Designing a minibinder for acetolactate synthase

A phenylalanine sits among strands lined with aromatic and charged side chains on our target, acetolactate synthase from Aliishimia ponticola. All structures and binding outcomes here are computed, and none has been measured.

Target: MDLPSGVSADLQEVLIDTVGSETWIRFRFIAPKIARDSDSAPDFAMLEPDFSHLCVNLAVPYLQNYELEPDKVVISMSDRAVKFGLSDPDATQYFEQFRVEKGDCIWEGF

Starting 73-residue binder: MLTLKEALEELKKEVKTKEEFTKSLEEKFKELKKSGGGYSVKGFEFSEYRDSLYIQLIVEDENDSYILSLRIR

Predicted starting complex, target first:
């Protein structure tokens, strides 16, 4: 999927977790161009709209298609495949958290 | 006796890098098990920009899962 920053991201996996009384759904993407050792890597500020774009245009349709109603959505982006629960010190990794209301993604900062 | 809350606070104090987090996490969960805790790590991932390192960690016991949002730096 081509993103507002000019980066292309591919979905690696979708993880669904029930955490207490909440359901969290994590959409993990791979985008090689975000590697921070690349001469053409965008600044994080240029990537921020990409997370909302992925949430609205990929996550929300996925939720609707599978009739899922999570309390939280996490959009994760890495320059390479990293297993959930492993560390790769060379990987460039970002995530952003959202709440979804009526097809809108509401950013929840840290 | 080490509690989950205490283990996480120790992690935040001890860890500065992604590599240190993995090693320290393994050590703390071994200690929790020896103290009678039934917790295991389901997974985690990082978000790192500028000088900040953020972690979302999922821990589970027999019945429940817990998500923990940590800021290391």
């Amino acid at each position: 999927m081509d993103l507002p920053s000019g980066v292309s991201a591919d979905l690696q996996e979708v993880l669904i977790d029930t955490v207490g009384s909440e359901t969290w759904i994590r959409f993990r993407f791979i985008a090689p161009k975000i590697a921070r050792d690349s001469d053409s890597a965008p600044d994080f500020a240029m990537l921020e709209p990409d997370f909302s774009h992925l949430c609205v245009n990929l996550a929300v349709p996925y939720l609707q298609n599978y009739e899922l109603e999570p309390d939280k959505v996490v959009i994760s982006m890495s320059d390479r495949a990293v297993k959930f629960g492993l560390s790769d010190p060379d990987a460039t990794q970002y995530f952003e958290q959202f709440r979804v209301e009526k097809g809108d993604c509401i950013w929840e900062g840290f | 006796m080490l509690t989950l809350k205490e283990a996480l606070e120790e992690l935040k104090k001890e860890v500065k890098t992604k590599e240190e987090f993995t090693k320290s996490l393994e050590e703390k969960f071994k200690e929790l098990k020896k103290s009678g805790g039934g917790y295991s790590v389901k997974g985690f991932e990082f978000s790192e920009y500028r000088d900040s390192l953020y972690i979302q960690l999922i821990v589970e016991d027999e019945n429940d899962s817990y998500i923990l949002s940590l800021r290391i730096r």

Each round edits the best design so far and is compared with it. Residues belong to the binder unless marked as the target's.

Round 1. Would K to I at position 42 and Y to K at 49 make predicted binding weaker?

Result: Yes, much weaker, with no reliable placement on the target. On the first strand, K42 forms a salt bridge with target D17, and Y49 lies against target F44 and Y94. Isoleucine cannot pair charges, but neither edit is tested alone.

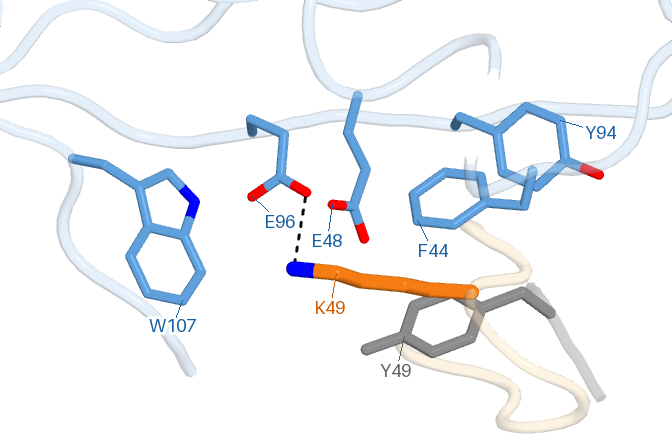
Y to K at 49 near target F44, Y94 and E96, with the old side chain gray, the new orange and the target blue. Throughout, dashed lines are the polar contacts of just the one model drawn; the text counts only contacts that most of the models share.

Round 2. How do E to Q at position 45, I to V at 55 and I to E at 67 affect the computed favourability of binding?

Result: It falls sharply, and the pose is uncertain. E45 normally makes salt bridges with target R26 and R28, which neutral glutamine cannot. The third-strand edit puts charge where I67 meets hydrophobic target V19 and W24. I55 only grazes the target.

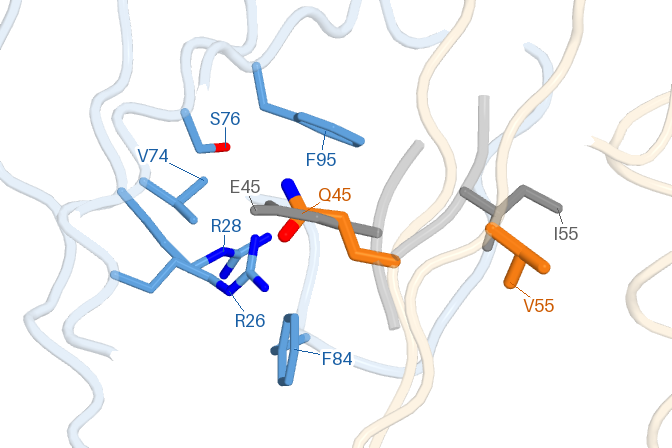
E to Q at 45 and I to V at 55, overlaid on the earlier pose, near target R26, R28 and F95.

Round 3. Where do K to Y at position 42, Q to N at 56, Y to W at 66 and I to R at 67 belong: stronger, weaker or unchanged?

Result: A far weaker predicted binder, without a dependable pose. Second-strand Q56 hydrogen-bonds to target R26 and Q97, and shorter asparagine may not reach. Changes at 42 and 67 could also contribute.

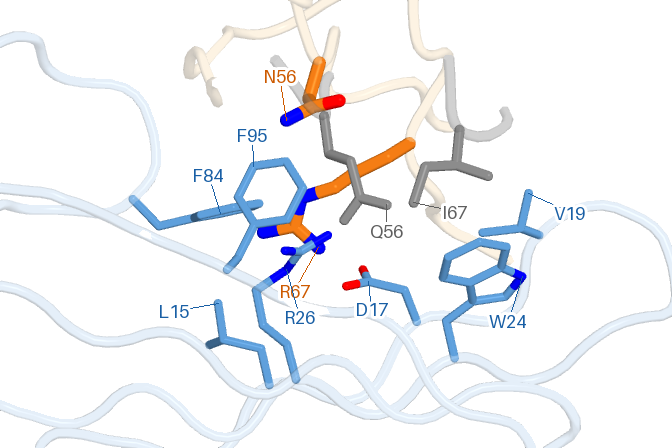
Q to N at 56 and I to R at 67, overlaid on the earlier pose, near target V19, W24 and R26.

Round 4. Do F to Y at position 46, Y to G at 49 and S to E at 65 strengthen predicted binding?

Result: No, it weakens greatly and the placement is doubtful. Originally F46 rests on target S87, and S65 bonds backbone to backbone with target G20. Glycine removes the ring at 49 and may loosen the strand.

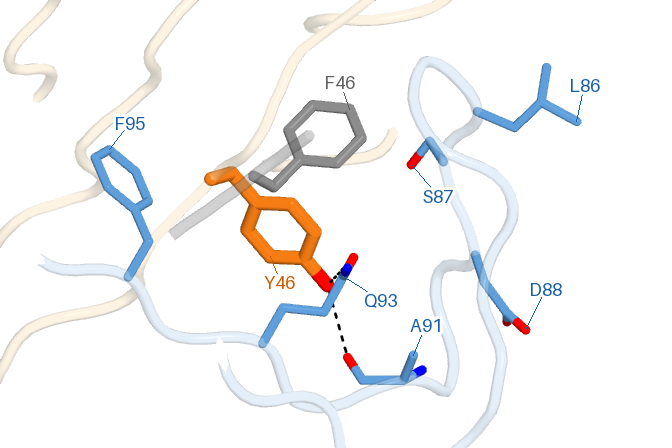
F to Y at 46 near target S87 and Q93.

Round 5. What do K to E at position 18, F to A at 46 and Y to W at 54 do to the modelled complex?

Result: They weaken it severely, leaving its arrangement unclear. Loop residue K18 hydrogen-bonds to the backbone of target S87, D88 and A91, while Y54 touches target F110. Glutamate might suit nearby target R36 better than lysine, but no benefit shows in this combination.

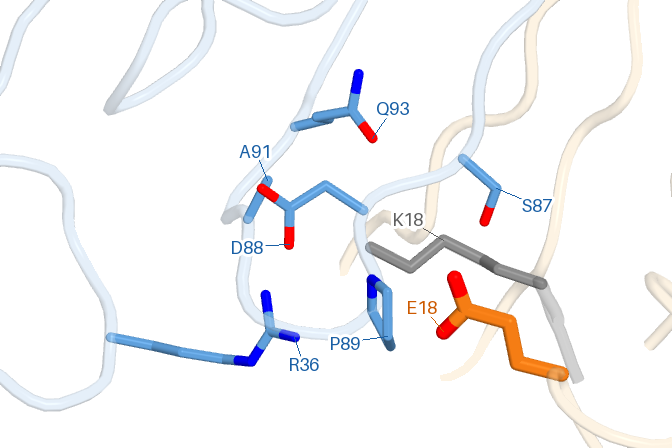
K to E at 18, overlaid on the earlier pose, near target R36 and D88.

Round 6. Would K to S at position 18, E to Q at 45 and Y to W at 54 lower predicted affinity?

Result: Yes, greatly, with no trustworthy pose. Position 45 again lacks the charge that pairs with the target arginines, though shortening 18 or enlarging 54 may also hurt.

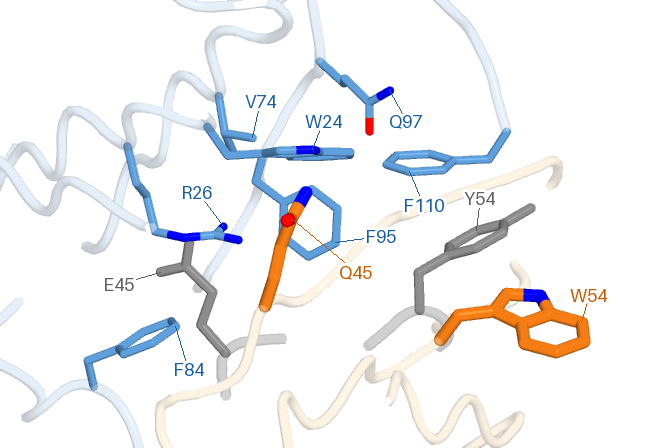
E to Q at 45 and Y to W at 54, overlaid on the earlier pose, near target R26 and F110.

Round 7. How does computed favourability respond to K to S at position 18, F to E at 44, S to F at 65 and I to F at 67?

Result: It drops steeply, and docking is unresolved. F44 lies against target G85 and L86 and shares backbone hydrogen bonding with G85. Glutamate probably suits this nonpolar contact poorly, but the edits cannot be separated.

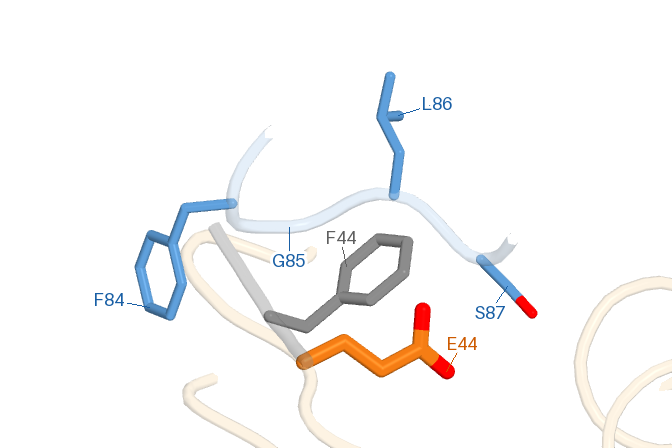
F to E at 44 near target G85 and L86.

Round 8. Stronger, weaker or unchanged: T to S at position 22, Y to K at 49, Y to K at 66 and S to L at 69?

Result: A stronger predicted binder, and all these edits carry forward. K49 retains tyrosine's contacts, touches target F110 and adds a salt bridge with target E96. L69 nestles against target F95 and F110, where serine had no steady contact. Positions 22 and 66 stay marginal. Lysine at 49 is evidently tolerated here, casting suspicion on round 1's edit at 42.

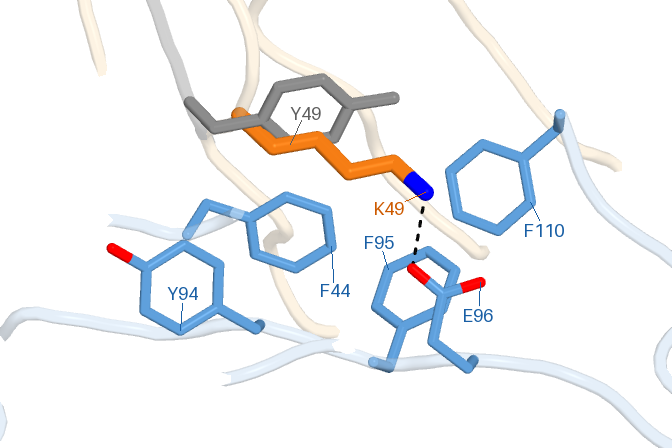
Y to K at 49 near target Y94, E96 and F110.

Round 9. Does L to E at position 69 strengthen predicted binding?

Result: No, it gets weaker. Glutamate gives up leucine's packing against target F95 and F110 and only brushes target W24 and Q97. This lone edit suggests that the aromatic patch prefers a hydrophobic partner.

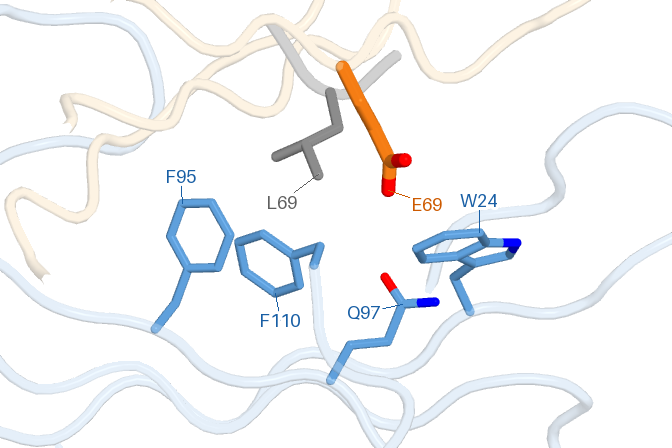
L to E at 69 near target F95 and F110.

Round 10. What do E to S at position 45, F to Y at 46 and K to F at 66 do to predicted complex strength?

Result: They cut it sharply, and the pose is unreliable. Serine lacks the charge and reach of E45, which also hydrogen-bonds to target S76 and lies against target F84 and F95. The accompanying edits may share responsibility.

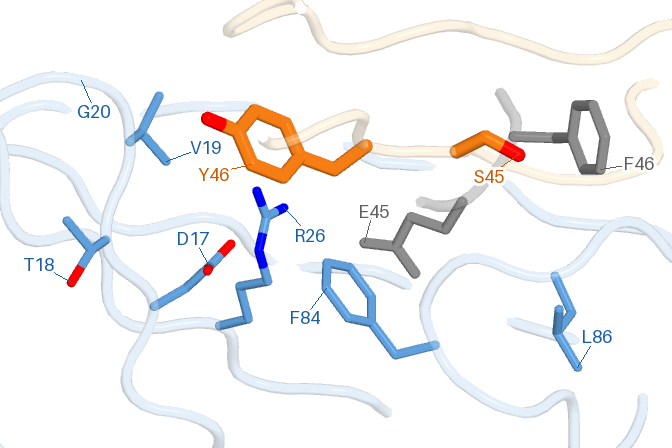
E to S at 45 and F to Y at 46, with target R26, F84 and L86.

Round 11. Would I to A at position 55 make predicted binding weaker?

Result: No, it improves, and alanine stays. Both side chains only skim target F95, so direct contact does not explain the gain. Elsewhere, K18 and E48 gain hydrogen bonds to target Q93 while other contacts disappear, perhaps reflecting a small shift in fit.

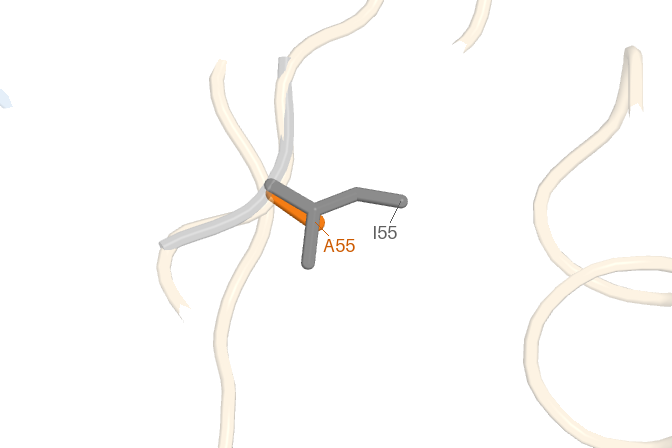
I to A at 55, with no target residue close enough to draw.

Round 12. How do F to Y at position 46 and I to T at 67 affect computed favourability?

Result: It plunges, with no convincing placement. Smaller, polar threonine probably covers target V19 and W24 less well than isoleucine. However, every variant with tyrosine at 46 has also fared badly, so the cause remains open.

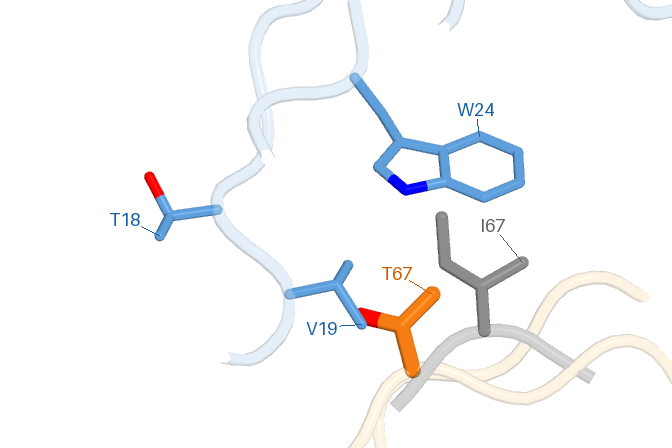
I to T at 67, overlaid on the earlier pose, near target V19 and W24.

Round 13. Which bin fits R to P at position 50 with D to N at 61: stronger, weaker or unchanged?

Result: Stronger in the prediction, and both are kept. Loop residue R50 loses its hydrogen bond to the backbone of target F110, and proline just grazes target F44. Position 61 makes no lasting contact either way. Proline might stiffen the loop, but the contacts offer no clear explanation.

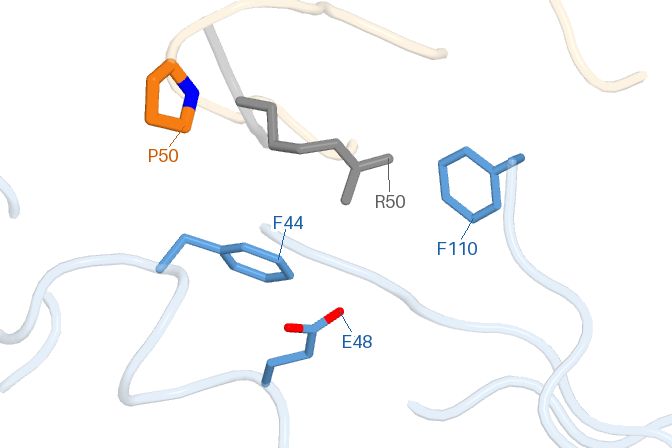
R to P at 50 near target F44 and F110.

Round 14. Do F to V at position 44, E to D at 45 and F to N at 46 strengthen predicted binding?

Result: No, it is far weaker and the pose ambiguous. Aspartate keeps the charge but may fall short of target R26 and R28, while both flanking rings are lost from beside target G85 to S87.

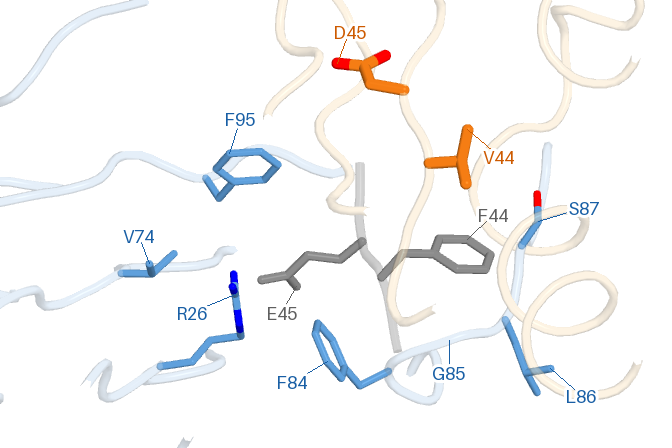
F to V at 44 and E to D at 45, overlaid on the earlier pose, near target R26 and L86.

Round 15. What do K to E at position 5, G to N at 38 and F to L at 46 do to the modelled complex?

Result: They strengthen it, and all are retained. L46 meets target Q93, whereas phenylalanine met target S87. Helix residues E10 and E14 now hydrogen-bond to target S87 as K18 loses its hold on that loop. Positions 5 and 38 have no steady target contact. Leucine may make room for the helix, though it is not tested alone.

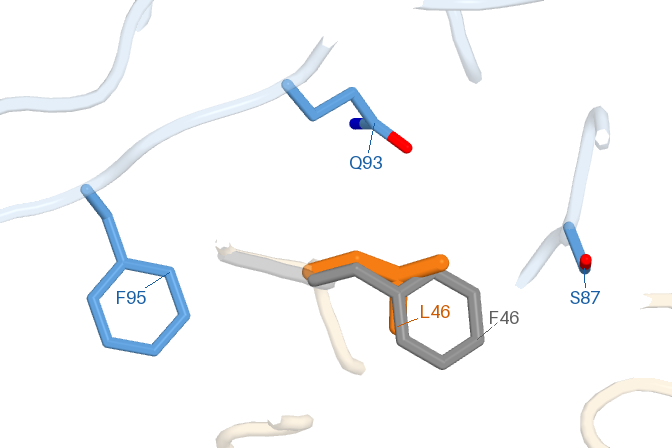
F to L at 46 near target S87 and Q93.

Round 16. Would G to M at position 43 lower predicted affinity?

Result: Yes, greatly. Glycine scarcely touches target F84 and G85. Methionine presses against target F84, but E10 and E14 lose their bonds to target S87, and K18 approaches the like charge of target R36. The added bulk probably displaces the helix.

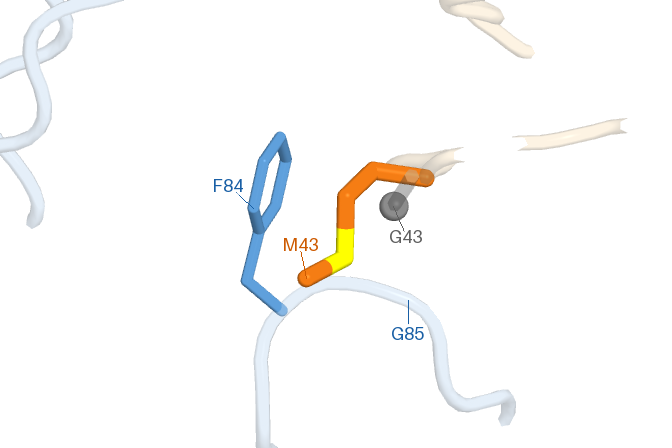
G to M at 43 near target F84 and G85.

The best design comes from round 15. It has a confidently modelled interface and is predicted to bind far better than the start.

Final binder: MLTLEEALEELKKEVKTKEEFSKSLEEKFKELKKSGGNYSVKGFELSEKPDSLYAQLIVENENDSKILLLRIR

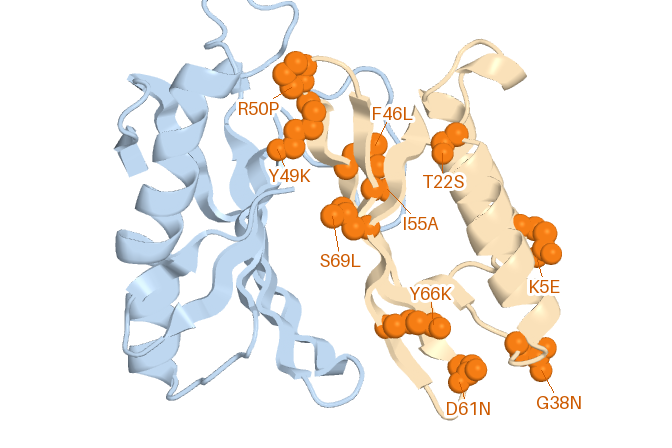
The final complex, with the target pale blue, the binder pale orange and side chains changed from the start as orange spheres.

What does this target want? The predictions favor a first strand whose backbone bonds to target G85 and Q93, with glutamate at 45 facing target R26 and R28, and lysines at 42 and 49 facing target D17 and E96. They favor glutamine at 56 for hydrogen bonding, helix glutamates at 10 and 14 beside target S87, and hydrophobic side chains at 44, 46, 67 and 69, with leucine at 46 and 69.

Single edits give the clearest advice: keep 43 and 55 small, and avoid glutamate at 69. Replacing K42, E45 or I67 also looks risky, although that evidence comes only from combined edits.